Client: An exposed phenylalanine, with an arginine nearby, marks this site on bovine interleukin-2. What does a binder need in order to fit there?

The target is: APTSSSTGNTMKEVKSLLLDLQLLLEKVKNPENLKLSRMHTFDFYVPKVNATELKHLKCLLEELKLLEEVLNLAPSKNLNPREIKDSMDNIKRIVLELQGSETRFTCEYDDATVNAVEFLNKWITFCQSIYSTMT

The starting minibinder, 83 residues long, is: DNAEAERLRQEAERLYEEIARLDPGSDEAADAQQIFKDLVGFKGLLDSPSLTANQKERVRAQLARLLADLREILARQEARLAQ

The predicted pose of the binder on its target:
């Protein structure tokens, strides 16, 4: 059936998103960035996700913009503004391709906040869960 | 609002300058300088058109935390210098 080809493309895009998030996490975990930017103390919300559905990726984009702006406050030789923008643009492109055109979905967030590393890890776990359901 | 954030920035500047004055070139002075620079950077995010009101409230919370850090540094510095 034609859905097998469409599912294969979606799997490749989810894998690409996962790898891009893991790369960003590696850059954010750099001690120089965490020390200089004080971003390890800045609070991020994680959305409430009741099911592993692609539409929830919209909620990543809302908080990702905040992360981008925080990272730009204290760029370093290991994480300069061009690299930050390129990473964010790649992630945004893939998320927009995966989520479709649903505009009525409203993101809900947990009451508790997490730091940037925990934020990225939770979204990496979400992507891993989506990928697992496709394999 | 912006007026409260400006008050926090002014107090942070006062604290940073006092820390630097009491022991120029000290580790406390260097740390305070970086904290003040960070505070100014986060305050600038309150002007961002792309952040939501909720996100800006978290920025304001960060300003308060950085100010508290400056107060703690000054208190430790004063205790050390009194010896």
């Amino acid at each position: 059936a034609p859905t097998s080809s469409s599912t294969g493309n979606t799997m490749k895009e989810v894998k690409s998103l996962l790898l891009d998030l893991q790369l960003l996490l590696e850059k954010v975990k750099n001690p120089e960035n965490l020390k200089l930017s004080r971003m390890h103390t800045f609070d991020f919300y994680v959305p409430k996700v009741n099911a592993t559905e692609l539409k929830h990726l919209k909620c990543l984009l809302e908080e990702l913009k905040l992360l981008e702006e925080v990272l730009n406050l204290a760029p370093s030789k290991n994480l300069n503004p061009r690299e930050i923008k390129d990473s964010m643009d790649n992630i945004k492109r893939i998320v927009l391709e995966l989520q479709g055109s649903e505009t009525r979905f409203t993101c809900e967030y947990d009451d508790a906040t997490v730091n940037a590393v925990e934020f990225l890890n939770k979204w990496i776990t979400f992507c891993q869960s989506i990928y697992s359901t496709m394999t | 609002d912006n007026a409260e954030a400006e008050r926090l920035r002014q107090e942070a500047e006062r604290l940073y300058e006092e820390i630097a004055r009491l022991d120029p070139g000290s580790d406390e002075a260097a740390d305070a300088q970086q904290i003040f620079k960070d505070l100014v950077g986060f305050k600038g995010l309150l002007d961002s058109p792309s952040l939501t009101a909720n996100q800006k409230e978290r920025v304001r919370a960060q300003l308060a935390r950085l100010l508290a850090d400056l107060r703690e540094i000054l208190a430790r510095q004063e205790a050390r210098l009194a010896q």

Consultant: We can compare each design with the best one so far, which I call the reference. All structures and effects here come from comparing computed models of the interface, not from measurement.

Client: Binder Gln62, on helix 3, hydrogen-bonds to target Thr41 and rests against that phenylalanine, Phe42. With Q62L, would the complex be more or less stable?

Consultant: Less stable, by prediction, so the start remains the reference. Leucine still meets target Phe42 but cannot bond to Thr41, and its packing probably does too little to compensate.

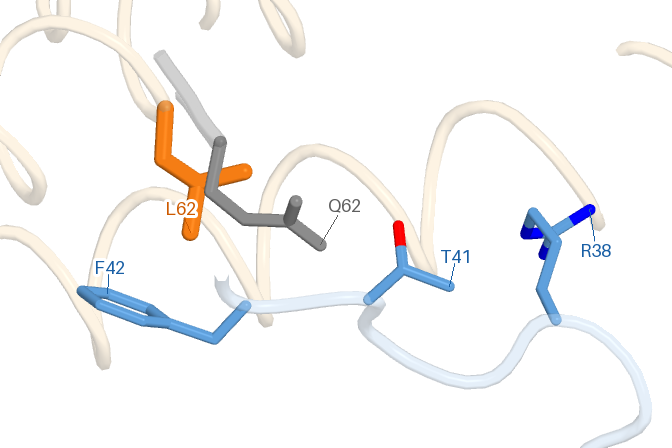
Q62L beside target Arg38, Thr41 and Phe42, with the old side chain gray, the new one orange and target residues blue. Each close-up shows one of several predicted models, with close polar atoms joined by dashes; the text follows the consensus of the predictions, so the two can differ.

Client: Binder Gln55, also on helix 3, bonds to the target's Glu62 backbone and touches its Leu66. Is Q55W with Q62S an upgrade or a downgrade?

Consultant: A slight predicted downgrade. The tryptophan lies against target Lys65 and Leu66, and the serine bonds to the target's Thr41 backbone. Losing the Glu62 bond and some contact with target Arg38 may matter, but neither replacement can be blamed alone.

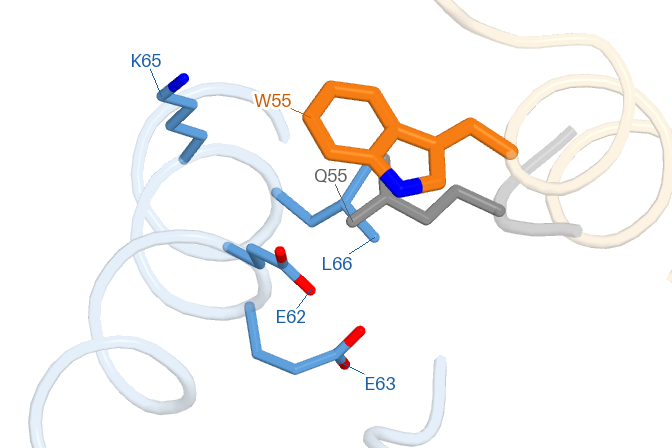
Q55W with target Glu62, Glu63, Lys65 and Leu66.

Client: Binder Val40 has no steady partner, loop residue Ser50 touches target Lys65 and bonds to Glu69, and binder Asn54 grazes target Tyr45. What is the predicted binding consequence of V40R, S50A and N54A?

Consultant: None, so the reference stays. Binder Ala50 bonds to target Lys65 through its backbone, perhaps offsetting the lost serine contacts. The other two new residues make no lasting contact.

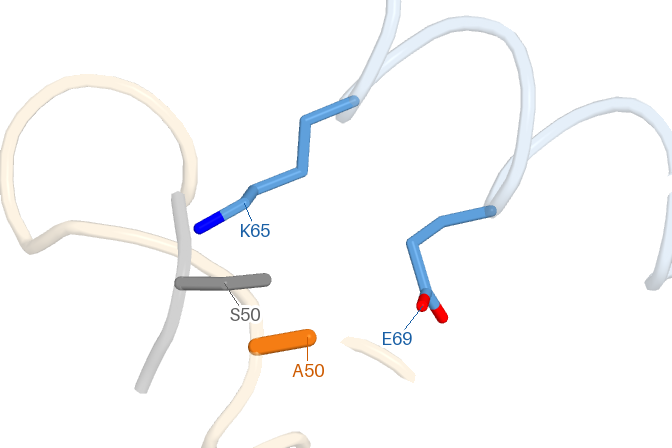
S50A with target Lys65 and Glu69.

Client: On helix 3, binder Arg58 bonds to the target's Asp43 backbone, leans on its Tyr45 and forms a salt bridge with its Glu63. How does Q55R with R58F stack up against the reference?

Consultant: Behind it in the model, and the binder shifts position. Its Arg55 takes over target Glu63 and Tyr45, while its Phe58 meets target Phe42. Relocating the positive charge apparently does not reproduce the original arrangement.

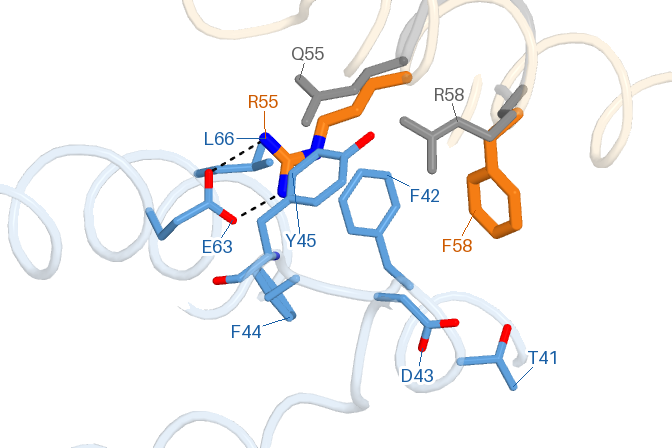
Q55R and R58F near target Phe42, Asp43, Tyr45, Glu63 and Leu66, with the old binder overlaid on the new pose.

Client: Binder Glu4 and Arg14, on helix 1, have no steady target contact, and Asn54 only brushes target Tyr45. Are E4Q, R14A and N54D together favourable or unfavourable?

Consultant: Favourable for predicted binding, and all three enter the reference. None of the new residues holds on to the target, so the contacts do not explain the gain.

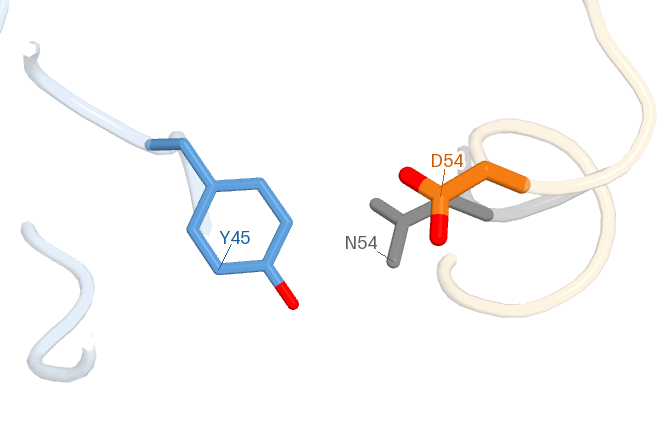
N54D with target Tyr45.

Client: On helix 2, binder Gln34 touches target Leu36, and binder Ile35 touches target Arg38. The binder's loop residue Ser48 bonds to target Glu69. If Q34L, I35A and S48H go in, what happens to binding?

Consultant: Predicted binding decreases sharply. The leucine and histidine keep the old partners, but the alanine hardly reaches Arg38, and neighbouring contacts with target Leu66 and Glu69 disappear. Poorer packing in both regions could be responsible.

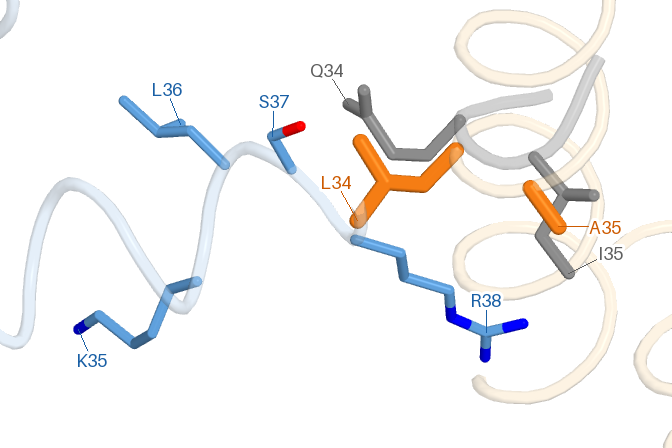
Q34L and I35A with target Lys35, Leu36, Ser37 and Arg38.

Client: Binder Asp31, on helix 2, forms a salt bridge with target Arg38, and binder Ser48 still bonds to target Glu69. Would D31E with S48V make the complex more or less stable?

Consultant: About equally stable in the model, so the reference is unchanged. The glutamate only skims Arg38, which pairs with binder Asp38 instead, and the valine rests against Glu69. Gains and losses seem to cancel.

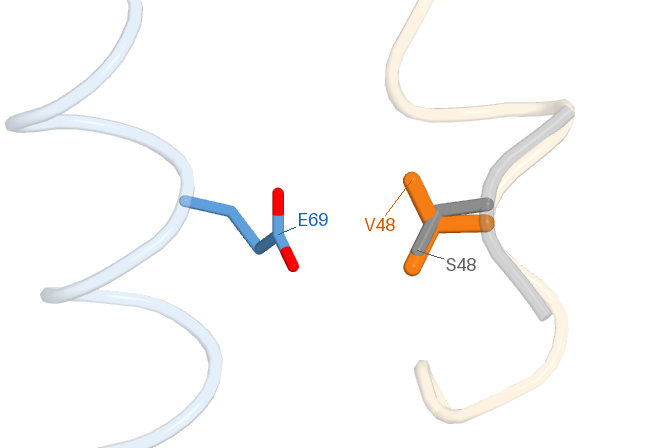
S48V with target Glu69.

Client: In this reference, binder Gln62 bonds to the target's Thr41 and Arg38 backbone and touches its Phe42. Is Q62F an upgrade or a downgrade?

Consultant: A predicted upgrade, and it joins the reference. The ring gives up those hydrogen bonds and settles against target Arg38 and Phe42. Since leucine fares worse than glutamine, a broad aromatic face probably matters more than hydrophobicity alone.

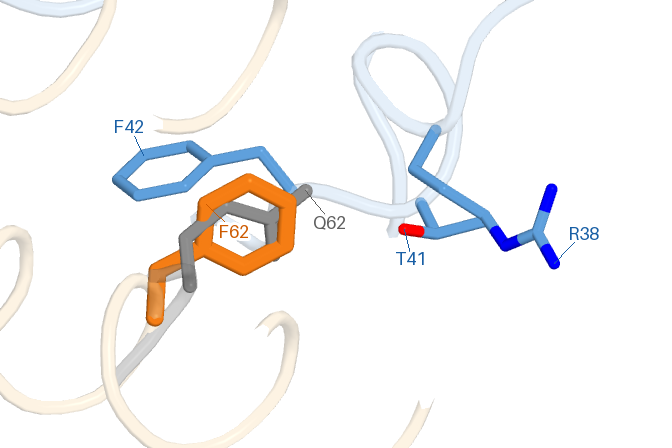
Q62F with target Arg38, Thr41 and Phe42.

Client: Binder Ile35 lies against target Arg38. What verdict describes the expected effect of I35V on binding?

Consultant: None, and isoleucine stays. Valine is a carbon shorter but still reaches Arg38, so the smaller branched side chain seems sufficient here.

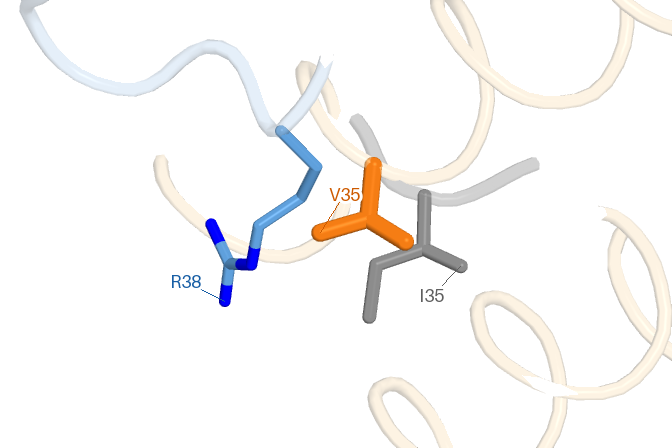
I35V with target Arg38.

Client: Binder Asp31 and Ser48 still pair with target Arg38 and Glu69, respectively. How does D31E with S48V stack up against the present reference?

Consultant: Ahead of it in the predictions, and both are carried forward. The glutamate now holds the salt bridge to Arg38, while the valine sits against Glu69. The same pair is neutral without binder Phe62, so that ring may help position Arg38 for the longer acid. A replacement's value can depend on its surroundings.

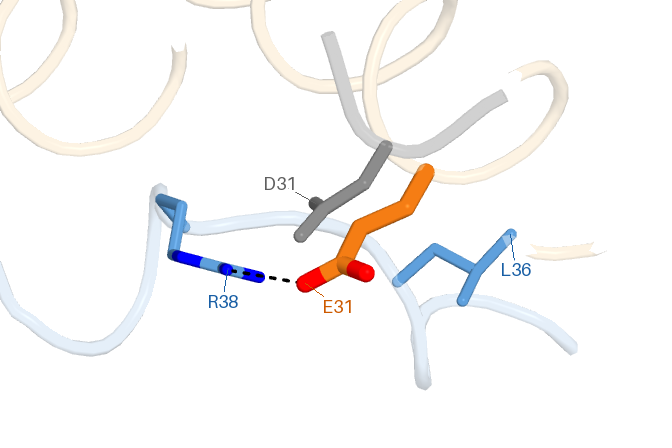
D31E with target Leu36 and Arg38.

Client: Binder Glu31 pairs with target Arg38, and binder Arg58 engages target Asp43, Tyr45 and Glu63. Is E31W with R58L favourable or unfavourable?

Consultant: Strongly unfavourable, as computed. The model cannot place the binder reliably, so there are no new contacts to describe. Removing charged anchors from both interface helices is a plausible cause, though their shares are unknown.

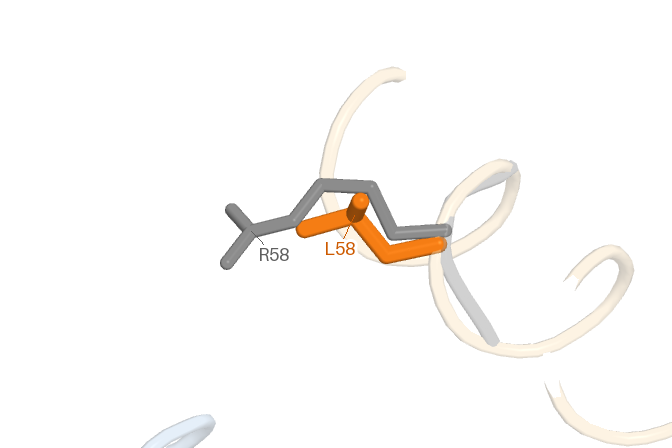
R58L, with the old binder overlaid on the new pose and no target residue near enough to draw.

Client: Binder Gln55 meets the target's Glu62 backbone and Leu66, while binder Phe62 covers target Thr41 and Phe42. What happens to binding with Q55I and F62Y?

Consultant: It is predicted to fall a long way. Isoleucine keeps both neighbours but loses the backbone bond. Tyrosine adds a bond to Thr41, yet binder Glu31 parts from target Arg38. Either the missing amide or the added hydroxyl could be disturbing the fit.

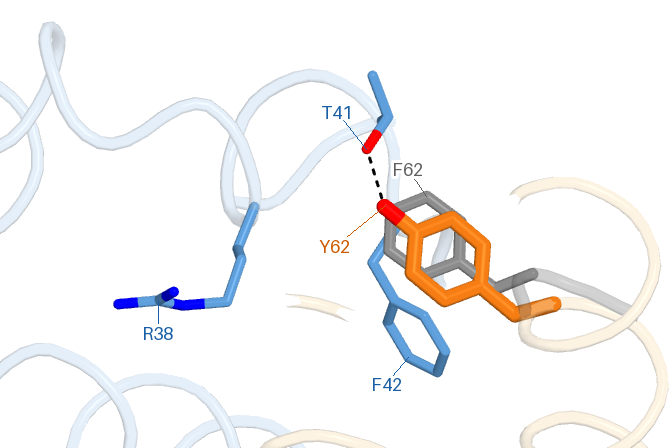
F62Y with target Arg38, Thr41 and Phe42.

Client: Binder Gln34 rests on target Leu36 and Ser37, and binder Ser50 now only grazes target Lys65 and Glu69. Would Q34D with S50R leave the complex more or less stable?

Consultant: Probably less stable, though the prediction is uncertain. The arginine forms salt bridges with target Glu68 and Glu69 but approaches the target's like-charged Lys92, and the aspartate scarcely reaches Leu36. Repulsion and lost packing may outweigh the new pairings.

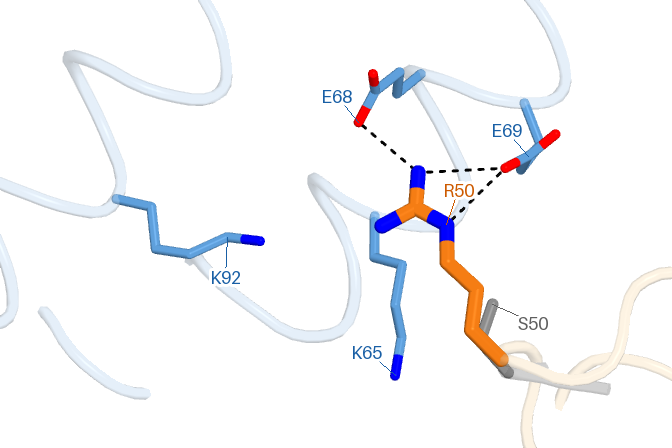
S50R with target Lys65, Glu68, Glu69 and Lys92.

Client: Binder Asp27, on helix 2, has no steady partner, and Phe62 sits on target Thr41 and Phe42. Is D27E with F62Q an upgrade or a downgrade?

Consultant: A downgrade in the model. Glutamine recovers its hydrogen bonds, but the binder's Glu31 loses its salt bridge. Binder Glu27 stays out of contact, so the missing ring is the likelier cause, in agreement with Q62F.

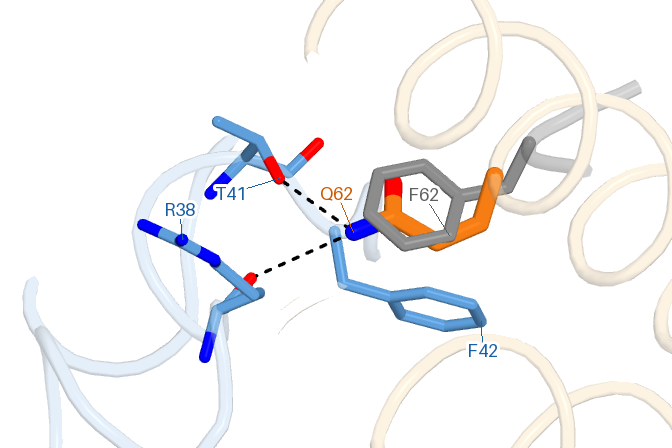
F62Q with target Arg38, Thr41 and Phe42.

Client: The binder's own Phe42, on helix 2, nestles among target Met39, Phe42, Val70 and Leu73. Its Asp69, on helix 3, forms a salt bridge with target Arg38. What is predicted for F42Y with D69Q?

Consultant: Decline, and a large one. The tyrosine bonds to the target's Ser37 backbone but leaves Met39, while the glutamine hardly meets Arg38. A hydroxyl in a hydrophobic patch and a lost charge could each be costly.

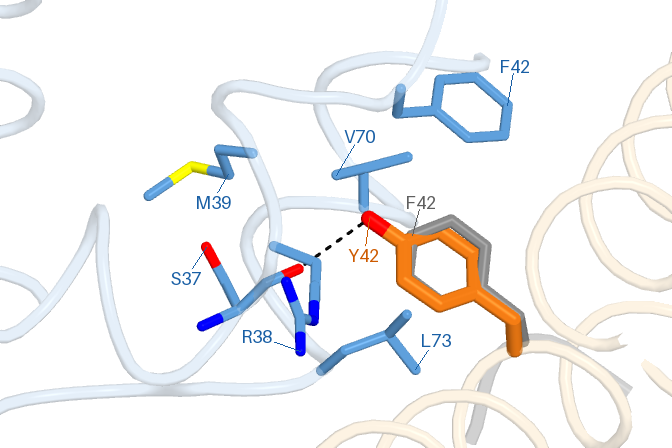
F42Y with target Ser37, Arg38, Met39, Phe42, Val70 and Leu73.

Client: Back at binder Ile35, which leans on target Arg38, how does I35Y compare with the reference?

Consultant: Behind it on predicted binding. Tyrosine still touches Arg38, but binder Glu31 loses that partner, and binder Gln34 leaves target Leu36 and Ser37. With valine tolerated here, the ring is probably too bulky.

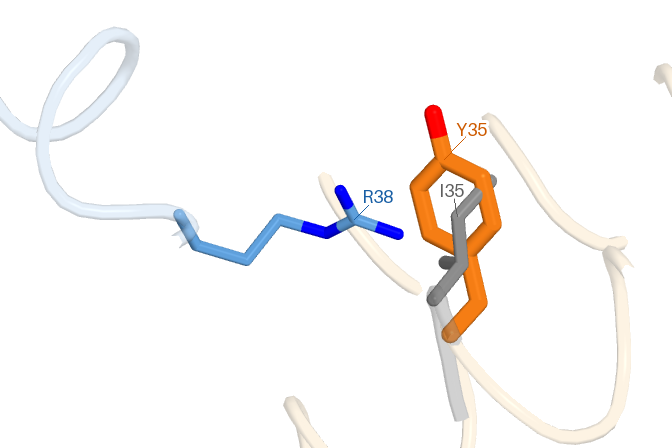
I35Y with target Arg38.

Client: Binder Ala5 and Glu13, on helix 1, make no lasting target contact. Is A5V with E13R favourable or unfavourable?

Consultant: Neither; it looks neutral in the model and is not kept. Binder Arg65 picks up contact with target Thr41, but both new residues stay off the interface, which likely explains the indifference.

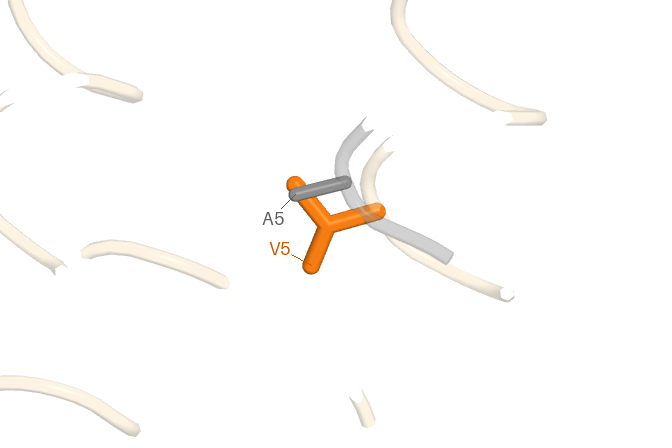
A5V, with no target residue near enough to draw.

Client: Binder Gln4 has no steady partner, while its Ile35 and Val48 touch target Arg38 and Glu69, respectively. What happens to binding with Q4L, I35V and V48L?

Consultant: Computed binding decreases. Those positions keep the same partners, although binder Arg76 comes near the like-charged target Arg38. I35V alone is neutral in an earlier reference, which casts some suspicion on V48L, but the contacts do not settle it.

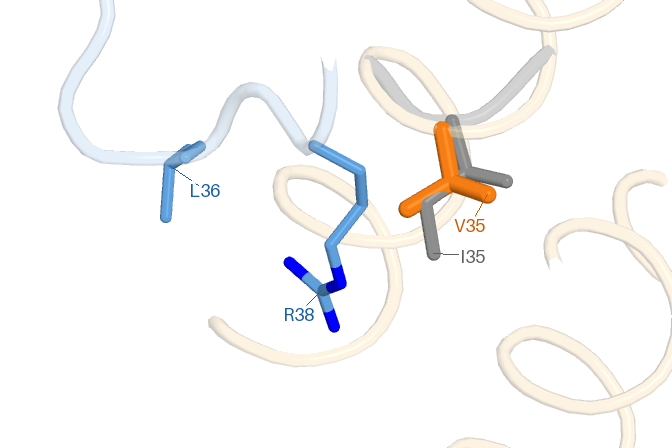
I35V with target Leu36 and Arg38.

Client: Binder Leu51, in the loop, lies against target Leu66 and Glu69, and binder Phe62 against target Thr41 and Phe42. Would L51Y with F62W make the complex more or less stable?

Consultant: Much less stable, by prediction. The tyrosine trades its packing for a hydrogen bond to Glu69. The tryptophan spreads onto target Arg38 and Met39, while helix 2 loses contacts with target Ser37. Either larger ring may crowd the interface.

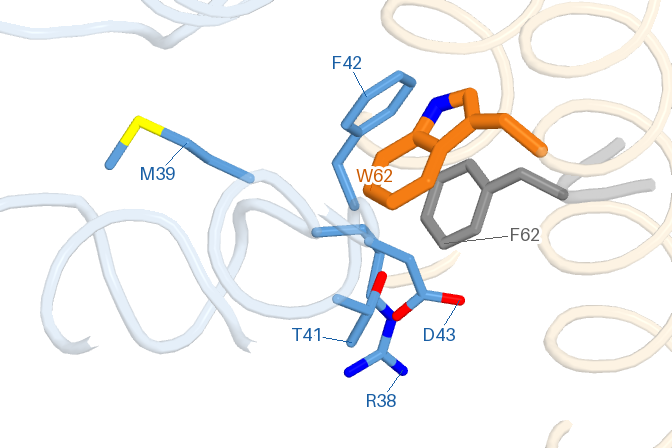
F62W with target Arg38, Met39, Thr41, Phe42 and Asp43.

Client: Which design comes out best overall?

Consultant: The one carrying E4Q, R14A, D31E, S48V, N54D and Q62F. Its predicted binding is far better than the start's, and its interface is modelled with confidence.

Its sequence is: DNAQAERLRQEAEALYEEIARLDPGSDEAAEAQQIFKDLVGFKGLLDVPSLTADQKERVRAFLARLLADLREILARQEARLAQ

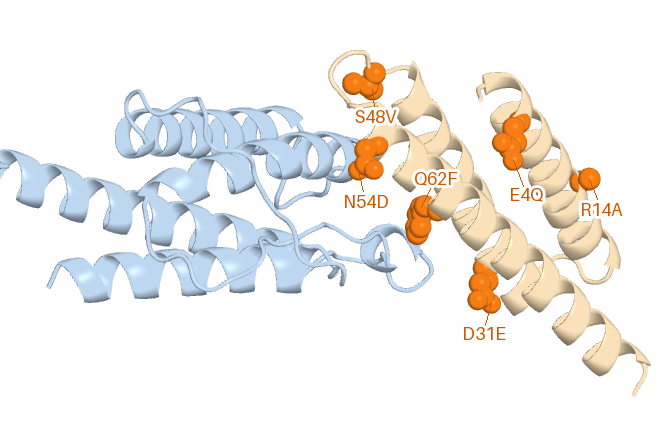
The final complex, with the target pale blue, the binder pale orange and side chains that differ from the start as orange spheres.

Client: So what does this target want from a binder?

Consultant: The predictions favour a hydrophobic centre around target Phe42, built from binder Phe42, Val59 and Phe62. The evidence is clearest at binder position 62, where phenylalanine beats glutamine and leucine does not.

On one side, the best model surrounds target Arg38 with acids at binder positions 31 and 69, Leu66 and a compact branched residue at 35, while binder Gln34 and Asp38 hold the adjoining target loop. On the other, binder Gln55 and Arg58 bond to the target's backbone, and the arginine pairs with target Glu63. Moderate aliphatic side chains at binder positions 45, 48 and 51 cover the target helix bearing Leu66, Glu69 and Leu73.

The predictions disfavour tyrosine at binder position 35. They also count against removing the charged anchors, replacing binder Gln55, or enlarging binder residues 42, 51 and 62 beyond those of the best design, though that evidence comes from combined replacements. An extra hydrogen bond or salt bridge is not expected to help if the surrounding fit suffers.